# Mutating a nanobody against an Aha1-like domain

The target is the Activator of Hsp90 ATPase homologue 1/2-like C-terminal domain-containing protein from the Terrabacteria group.

Target sequence: MAFPDRIERTVEIAHPPAKVWAALTTAEGLSAWFGNEAGIDLRPGGSAWMKWEGGHTADMRVERVEEPTVFGFTWRMAELPEDDPRRTYVEFTLEPVSTGTRLTVVETGFAQLTDEVHRKEYDGHTEGWARELGELVDHLDAAA

Starting nanobody, numbered sequentially: EVQLVESGGGLVQAGGSLRLSCVASGISSRLNPAAWYRQPPGNERDWVATIGFMFKFYADSVKGRFTVSRDNAKNTLYLQMNSLEPEDTATYYCWDTKRKIWGQGTLVTVSS

Backbone model:
């Protein structure tokens, strides 16, 4: 059986693309809905990070910045050893629509995983994106 | 107002298991991310585990023995504690990491 490579999730957000963009690409935005703390050097090749309670950090590399429509980064999968080079790629695409923004997240690279532990990452991220996008919408709605 | 209520603590023999619950109440209580802490008698609170929608993290001392989970429909976090040791004796707290709200705590006592 082949391991799935790709997750895709789309939501409609009742806020303009510039607001959605800031929530995805600034330290303040990311720390409001996604992690507890964050930092980001928003340029291709720039470093970014998010930190959760307990001192755990997701290290990211910014790959793509086309403001306010495309933001992409790579990051390591949490269950892998710290020095494991395997990464997935996450890309947000923001499309202006009459009611606000259509936001799509795509994560690719899960085909690198070949066992049950690594399969848990795919399933966890599939459910996780569906629910974290709900946190983003709630954050933006509350801030309005 | 968001309130967190832990339950499931008690007295258990070494090697045994317990499942703790943390029920959140309030209008928009999602408990994401959230954490479990424990406070051994006479000591500071120690981080045990963190759960978000995408990630789970564990302190080294509990990896492989404890499992954190959530039931989003019930707005409830769980901590499954297996292979308990006397050193796990503590008051266990759930912690809403975004709202900075502690639960009341539930006491776990592990006897030899």
């Amino acid at each position: 059986m082949a391991f799935p490579d790709r997750i895709e999730r789309t939501v409609e957000i009742a806020h303009p693309p510039a607001k959605v963009w800031a929530a995805l690409t600034t330290a303040e935005g990311l720390s409001a809905w996604f992690g507890n703390e964050a930092g980001i050097d928003l340029r291709p090749g720039g470093s970014a990070w998010m930190k959760w309670e307990g001192g755990h950090t997701a290290d990211m590399r910014v790959e793509r910045v086309e403001e306010p429509t495309v933001f992409g980064f790579t990051w390591r999968m949490a269950e892998l050893p710290e020095d494991d080079p395997r990464r997935t790629y996450v890309e947000f695409t923001l499309e202006p629509v009459s009611t606000g923004t259509r936001l799509t997240v795509v994560e690719t690279g899960f085909a690198q995983l070949t066992d049950e532990v690594h399969r848990k990452e795919y399933d966890g991220h599939t459910e996780g994106w569906a629910r974290e996008l709900g946190e983003l919408v709630d954050h933006l709605d509350a801030a309005a | 107002e968001v309130q967190l209520v832990e339950s499931g603590g008690g007295l258990v023999q070494a090697g045994g298991s317990l499942r703790l619950s943390c029920v959140a109440s309030g209008i928009s209580s999602r408990l994401n991310p959230a954490a479990w802490y424990r406070q051994p008698p006479g000591n500071e609170r120690d981080w045990v585990a963190t759960i978000g929608f995408m990630f789970k993290f564990y302190a080294d001392s509990v990896k492989g023995r404890f499992t954190v989970s959530r039931d989003n429909a019930k707005n409830t976090l769980y901590l499954q504690m297996n292979s308990l040791e006397p050193e796990d004796t503590a008051t266990y707290y759930c912690w809403d990491t975004k709202r900075k709200i502690w639960g009341q705590g539930t006491l776990v006592t592990v006897s030899s």

All structures here are predicted, and every effect on binding is computed from those models rather than measured.

## Trial 1

The nanobody's CDR2 takes Phe53→Gln and Tyr58→Ala. Phe53 lies against the target's helical Arg131, Glu132 and Glu135, while Tyr58 grazes target His56. The pair is predicted to weaken binding greatly, so the starting design remains the reference. The variant cannot be placed reliably, leaving the loss of aromatic packing as only a plausible explanation.

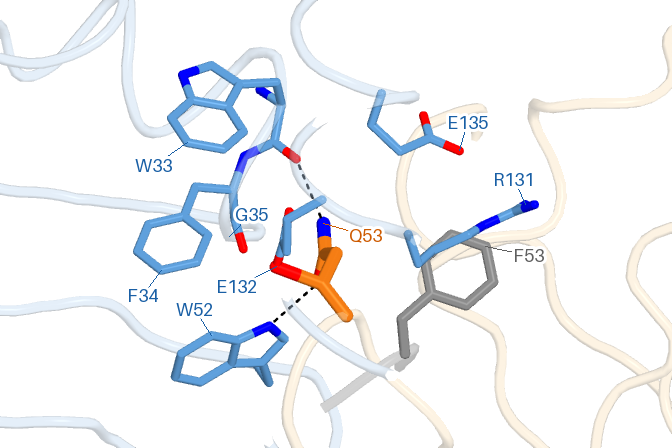
Phe53→Gln, with the old side chain gray, the new one orange, and target Trp33, Phe34, Arg131, Glu132 and Glu135 blue. These views use one predicted model apiece and draw its polar contacts as dashes; only those that persist from model to model count as bonds in the text.

## Trial 2

This trial combines Asn32→Asp in CDR1, Phe57→Asn in CDR2 and Thr97→Asp in CDR3. Asn32 hydrogen-bonds to target Glu132, Phe57 rests on target Trp52 and His56, and Thr97 bonds to target Asn36 beside Glu53. The prediction is severely impaired binding. No trustworthy pose emerges, but placing carboxylates near the target's glutamates probably causes repulsion.

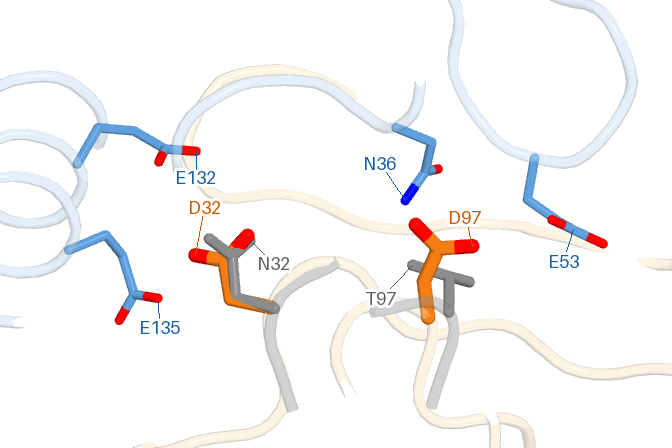
Thr97→Asp and Asn32→Asp, superposed on the reference pose, with target Asn36, Glu53, Glu132 and Glu135.

## Trial 3

Next come Met54→Ala in CDR2 and Arg99→Lys in CDR3. Met54 sits in a largely aromatic target patch of Phe34, Trp75, His125, Gly128, Trp129 and Glu132; Arg99 has no stable partner. Together they are predicted to strengthen binding greatly, and this becomes the reference.

Ala54 touches target Gly124 and His125, Lys99 forms a salt bridge with target Glu135, and binder Asn32 gains a hydrogen bond to that glutamate. A smaller residue may let CDR2 settle differently while lysine complements the acidic helix, though their contributions cannot be separated.

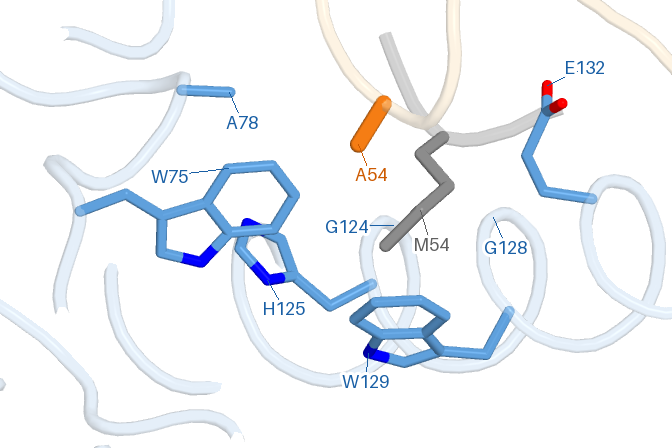
Met54→Ala among target Trp75, Gly124, His125, Gly128, Trp129 and Glu132.

## Trial 4

Asn32→Tyr and Pro33→Trp in CDR1 accompany Gly52→Phe in CDR2. Asn32 contacts target Arg131 and Glu135, Pro33 now has no steady contact, and Gly52 brushes target Trp52. Binding is predicted to weaken sharply.

Each ring reaches the target: position 32 at the helix, 33 at Gly35, Asn36 and Trp52, and 52 at Phe34, Trp52 and Glu132. However, hydrogen bonds from binder positions 32, 50 and 97 disappear, suggesting that the bulk disturbs a polar fit.

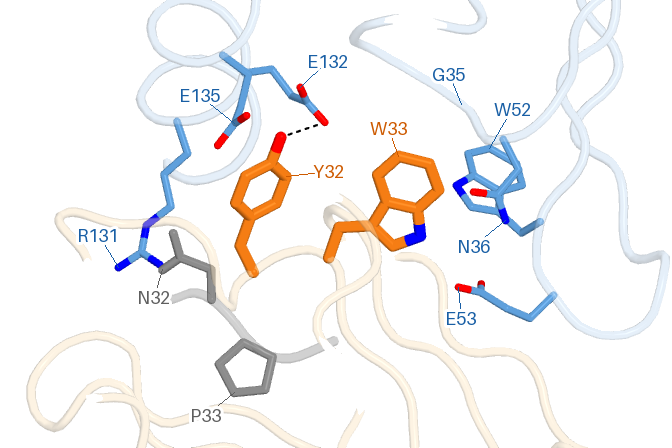
Asn32→Tyr and Pro33→Trp, with the old binder superposed on the new pose, near target Asn36, Trp52, Arg131 and Glu135.

## Trial 5

The mutations are Pro33→Asn, Phe57→Tyr and, in CDR3, Lys98→Ile. Pro33 lacks a partner, Phe57 covers target Trp52, Gly54 and Gly55, and Lys98 touches target Trp33 and Gly35, bonding to the former's backbone. The set is predicted to improve binding and is carried forward.

Asn33 hydrogen-bonds to target Trp52 and Glu132, Tyr57 lies along target Gly54 to His56, and Ile98 meets target Trp33 and Glu135. The asparagine's bonds are an attractive explanation, but no mutation is isolated.

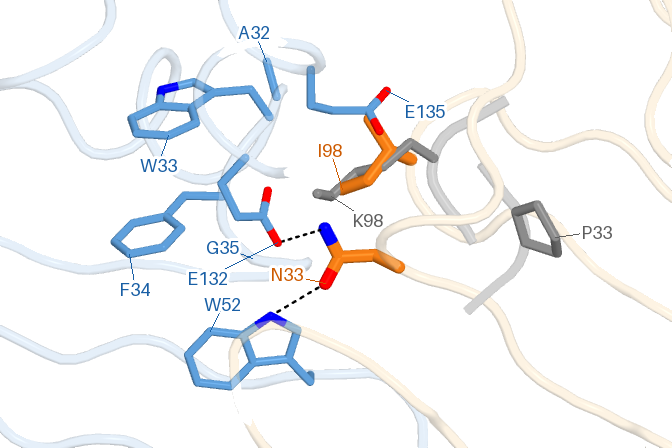
Lys98→Ile and Pro33→Asn with target Trp33, Gly35, Trp52, Glu132 and Glu135.

## Trial 6

Asn33→Ser is paired with Phe53→Trp. Asn33 bridges target Trp52 and Glu132, and Phe53 by now occupies the aromatic patch that Met54 once held. These changes are predicted to impair binding substantially.

Ser33 scarcely reaches target Trp52. Trp53 retains the patch, but binder Lys99 loses a salt bridge to target Asp138. Serine may be too short for the bridge, and the larger indole may shift the binder.

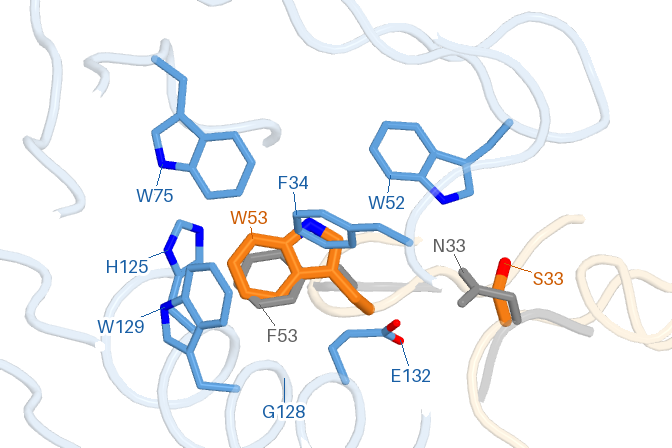
Phe53→Trp and Asn33→Ser with target Phe34, Trp52, Trp75, Trp129 and Glu132.

## Trial 7

Ser28→Gly removes a CDR1 side chain that only skims target Asp138. Predicted binding is essentially unchanged, and the reference keeps serine. Gly28 makes no lasting contact, consistent with a peripheral position.

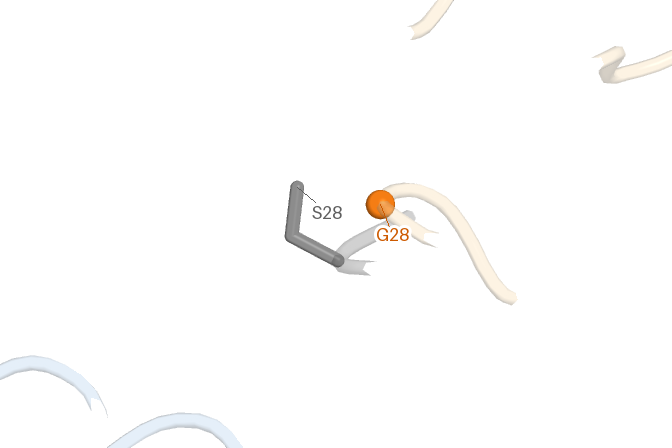
Ser28→Gly, with no target residue near enough to draw.

## Trial 8

Phe53→Asp alters the residue in the aromatic patch, and Ile98→Thr the one against target Trp33 and Glu135. The models predict much weaker binding.

Thr98 gains a hydrogen bond to target Glu135. Asp53 pairs with target Arg131, but sits close to the like-charged Glu132 and no longer touches the aromatic residues. Lost nonpolar burial and repulsion probably outweigh the new polar contacts.

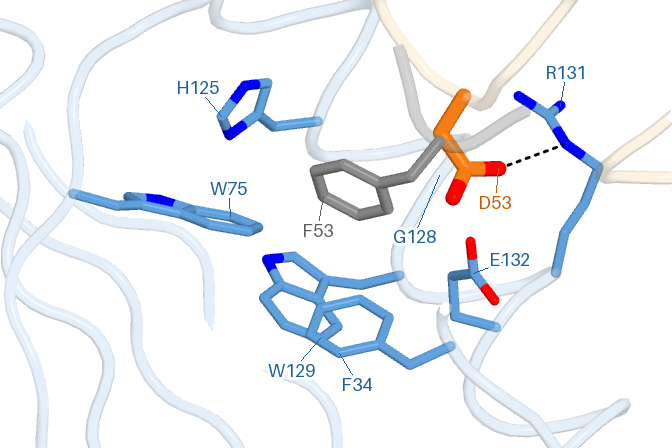
Phe53→Asp with target Phe34, Trp75, Trp129, Arg131 and Glu132.

## Trial 9

Ala34→Met changes a CDR1 residue with no steady target contact. It is predicted to strengthen binding and joins the reference.

Met34 has no target partner either, so direct contacts do not explain the gain. Nearby, binder Asn32 acquires a hydrogen bond to target Glu132 while losing one to Arg131, and binder Asn33 bonds to the backbone of target Phe34. Methionine may adjust the loop from within the nanobody.

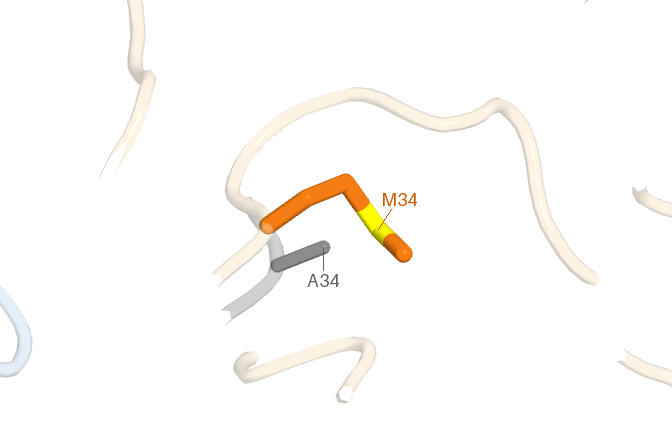
Ala34→Met, with no target residue within drawing distance.

## Trial 10

CDR1 takes Arg30→His and Asn33→Tyr. Arg30 forms a salt bridge with target Asp138 and hydrogen-bonds to Arg131 and Gly134; Asn33 bonds to target Phe34, Trp52 and Glu132. A large weakening of binding is predicted.

His30 hydrogen-bonds to target Glu135 and Asp138 without the salt bridge. Tyr33 keeps the asparagine's partners, but binder Ile98 loses its packing against target Trp33 and Gly35. Either the missing charge or crowding by the ring could be responsible.

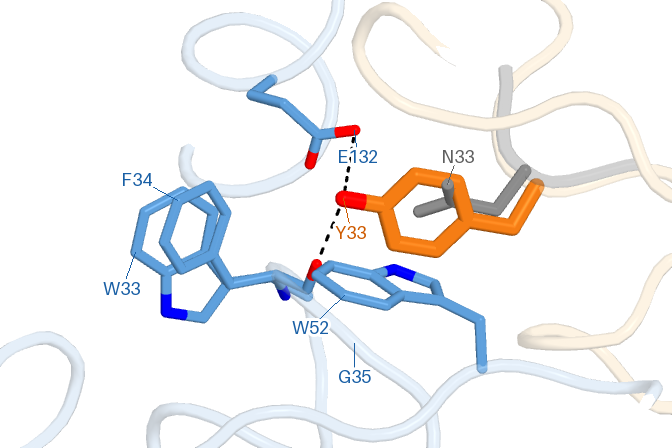
Asn33→Tyr with target Trp33, Phe34, Gly35, Trp52 and Glu132.

## Trial 11

Leu31→Asn in CDR1 comes with Ala54→Thr and Tyr57→Asp. The Leu31 backbone bonds to target Arg131, Ala54 touches target His125, and Tyr57 covers target Gly54 to His56. The combination is predicted to impair binding.

Thr54 contacts target Gly124 and His125, while Asn31 and Asp57 make only glancing contact. Losing the backbone bond and the tyrosine's flat packing surface is a likely cost.

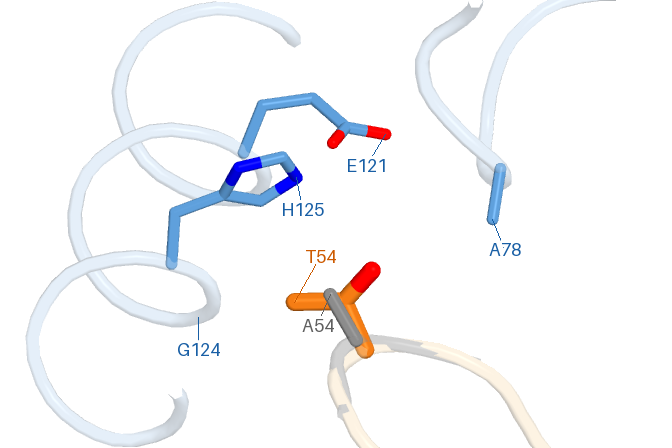
Ala54→Thr with target Ala78, Glu121, Gly124 and His125.

## Trial 12

Consecutive CDR2 residues change: Phe55→Tyr, Lys56→Ile and Tyr57→Arg. Phe55 leans on target Trp52 and His56, Lys56 grazes target Glu79, and Tyr57 spans target Gly54 to His56. Binding is predicted to weaken.

Tyr55 keeps the same partners, Ile56 has none, and Arg57 bonds to target His56 and pairs with Glu79. That salt bridge may not repay the lost packing over the target's glycines, though the other mutations could contribute.

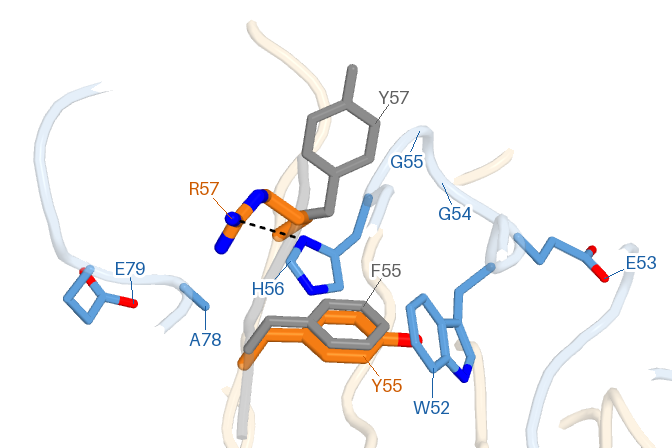
Tyr57→Arg and Phe55→Tyr with target Trp52, Gly54, Gly55, His56 and Glu79.

## Trial 13

Phe55→Leu alone replaces the ring lying against target Trp52 and His56. This is predicted to impair binding severely.

Leu55 still touches both and adds target Ala78, while binder Asn32 loses its bond to target Glu135 and binder Tyr57 leaves target Gly55. A flat aromatic face probably fits the target's rings in a way that a branched aliphatic side chain cannot.

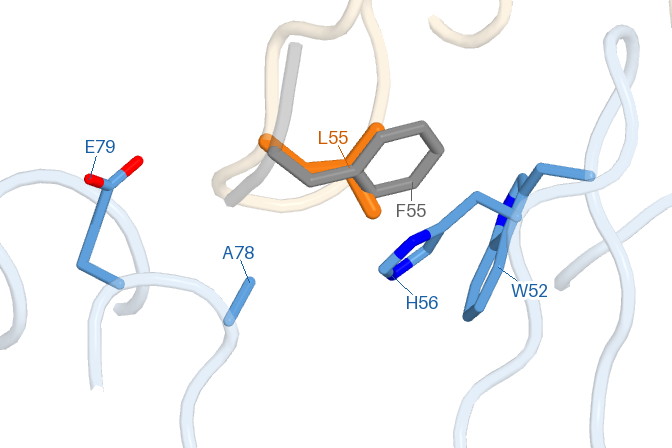
Phe55→Leu with target Trp52, His56, Ala78 and Glu79.

## Trial 14

Asn32→Leu is combined with Thr50→Glu in CDR2. Asn32 hydrogen-bonds to target Glu132 and Glu135, and Thr50 to the backbone of target Glu53. Predicted binding is far weaker.

Leu32 lies against the helix, but its side chain cannot donate hydrogen bonds. Glu50 bonds to the target backbone at Glu53 and Gly54, while binder Thr97 loses a bond to target Asn36. Covering carboxylates with leucine and adding acid to an acidic neighbourhood are both plausible penalties.

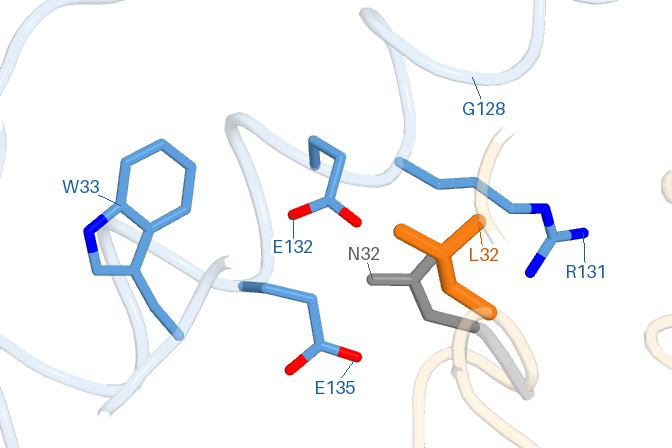
Asn32→Leu with target Trp33, Gly128, Arg131, Glu132 and Glu135.

## Trial 15

Ala54→Leu enlarges the residue touching target His125. The mutation is predicted to weaken binding.

Leu54 additionally reaches target Glu121 and Gly124, but binder Asn33 loses its bond to target Trp52, and framework Trp47 comes off target Glu53. Bulk here seems to disturb the seating elsewhere, consistent with the earlier gain when methionine was replaced.

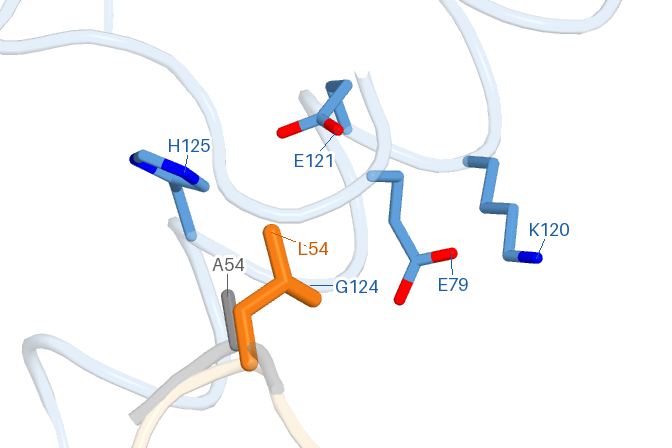
Ala54→Leu with target Glu79, Lys120, Glu121, Gly124 and His125.

## Trial 16

This trial makes Phe55→Tyr, Lys56→Leu and Lys99→Asn. Phe55 rests on target Trp52 and His56, Lys56 brushes target Glu79, and Lys99 forms salt bridges with target Glu135 and Asp138. The set is predicted to weaken binding greatly.

Tyr55 leaves its ring partners to hydrogen-bond with target Ala78, Glu121 and His125, and neither Leu56 nor Asn99 holds a contact. The lost salt bridges and relocated ring probably both matter.

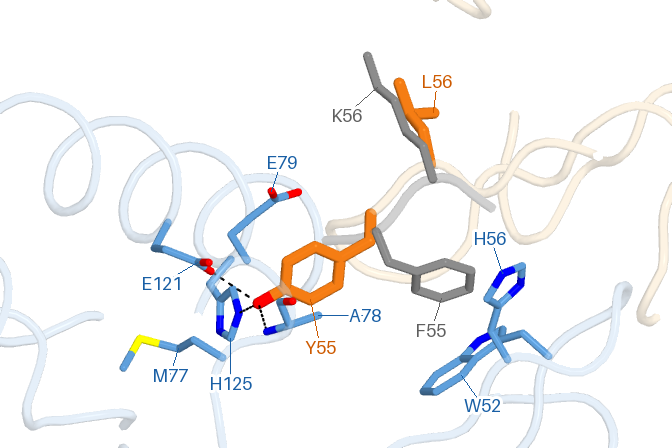
Phe55→Tyr and Lys56→Leu with target Trp52, His56, Ala78, Glu79, Glu121 and His125.

## The resulting design

The best design is the reference from trial 9, carrying Pro33→Asn, Ala34→Met, Met54→Ala, Phe57→Tyr, Lys98→Ile and Arg99→Lys. Its interface is confidently modelled, and it is predicted to bind much more strongly than the starting nanobody.

Final sequence: EVQLVESGGGLVQAGGSLRLSCVASGISSRLNNMAWYRQPPGNERDWVATIGFAFKYYADSVKGRFTVSRDNAKNTLYLQMNSLEPEDTATYYCWDTIKKIWGQGTLVTVSS

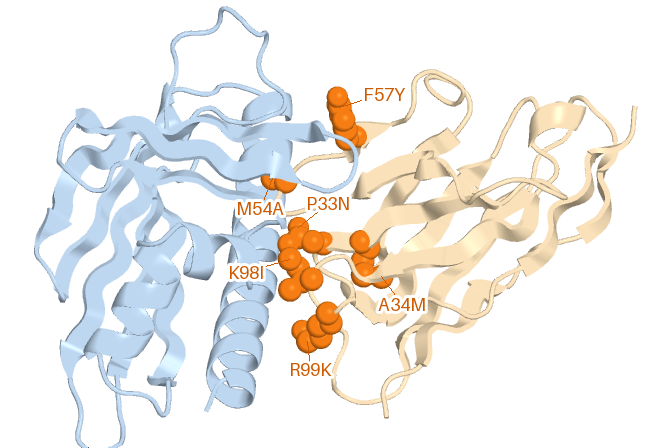
The final complex, with the target pale blue, the binder pale orange and the mutated side chains as orange spheres.

## What this target wants from a binder

The predictions favor an aromatic CDR2: Phe53 in the patch around target Trp75 and Trp129, Phe55 against target Trp52 and His56, and Tyr57 over target Gly54 and Gly55. Binder position 54 does best small.

Along the target's acidic helix, they favor positive charge from binder Arg30 and Lys99, and compact hydrogen-bonding amides at binder Asn32 and Asn33. Binder Met34 appears to help indirectly. Binder Ile98 covers target Trp33, while the nanobody's Tyr37, Thr50 and Trp95 hydrogen-bond to target Glu53.

The models disfavor new acids beside the target's glutamates, large rings at binder positions 32 and 33, and nonaromatic replacements for the CDR2 rings. Extra contacts often accompany weaker predicted binding when existing hydrogen bonds are lost. The evidence is cleanest at binder positions 34, 54 and 55, which were mutated singly; the other preferences are inferred from combined mutations and modelled contacts.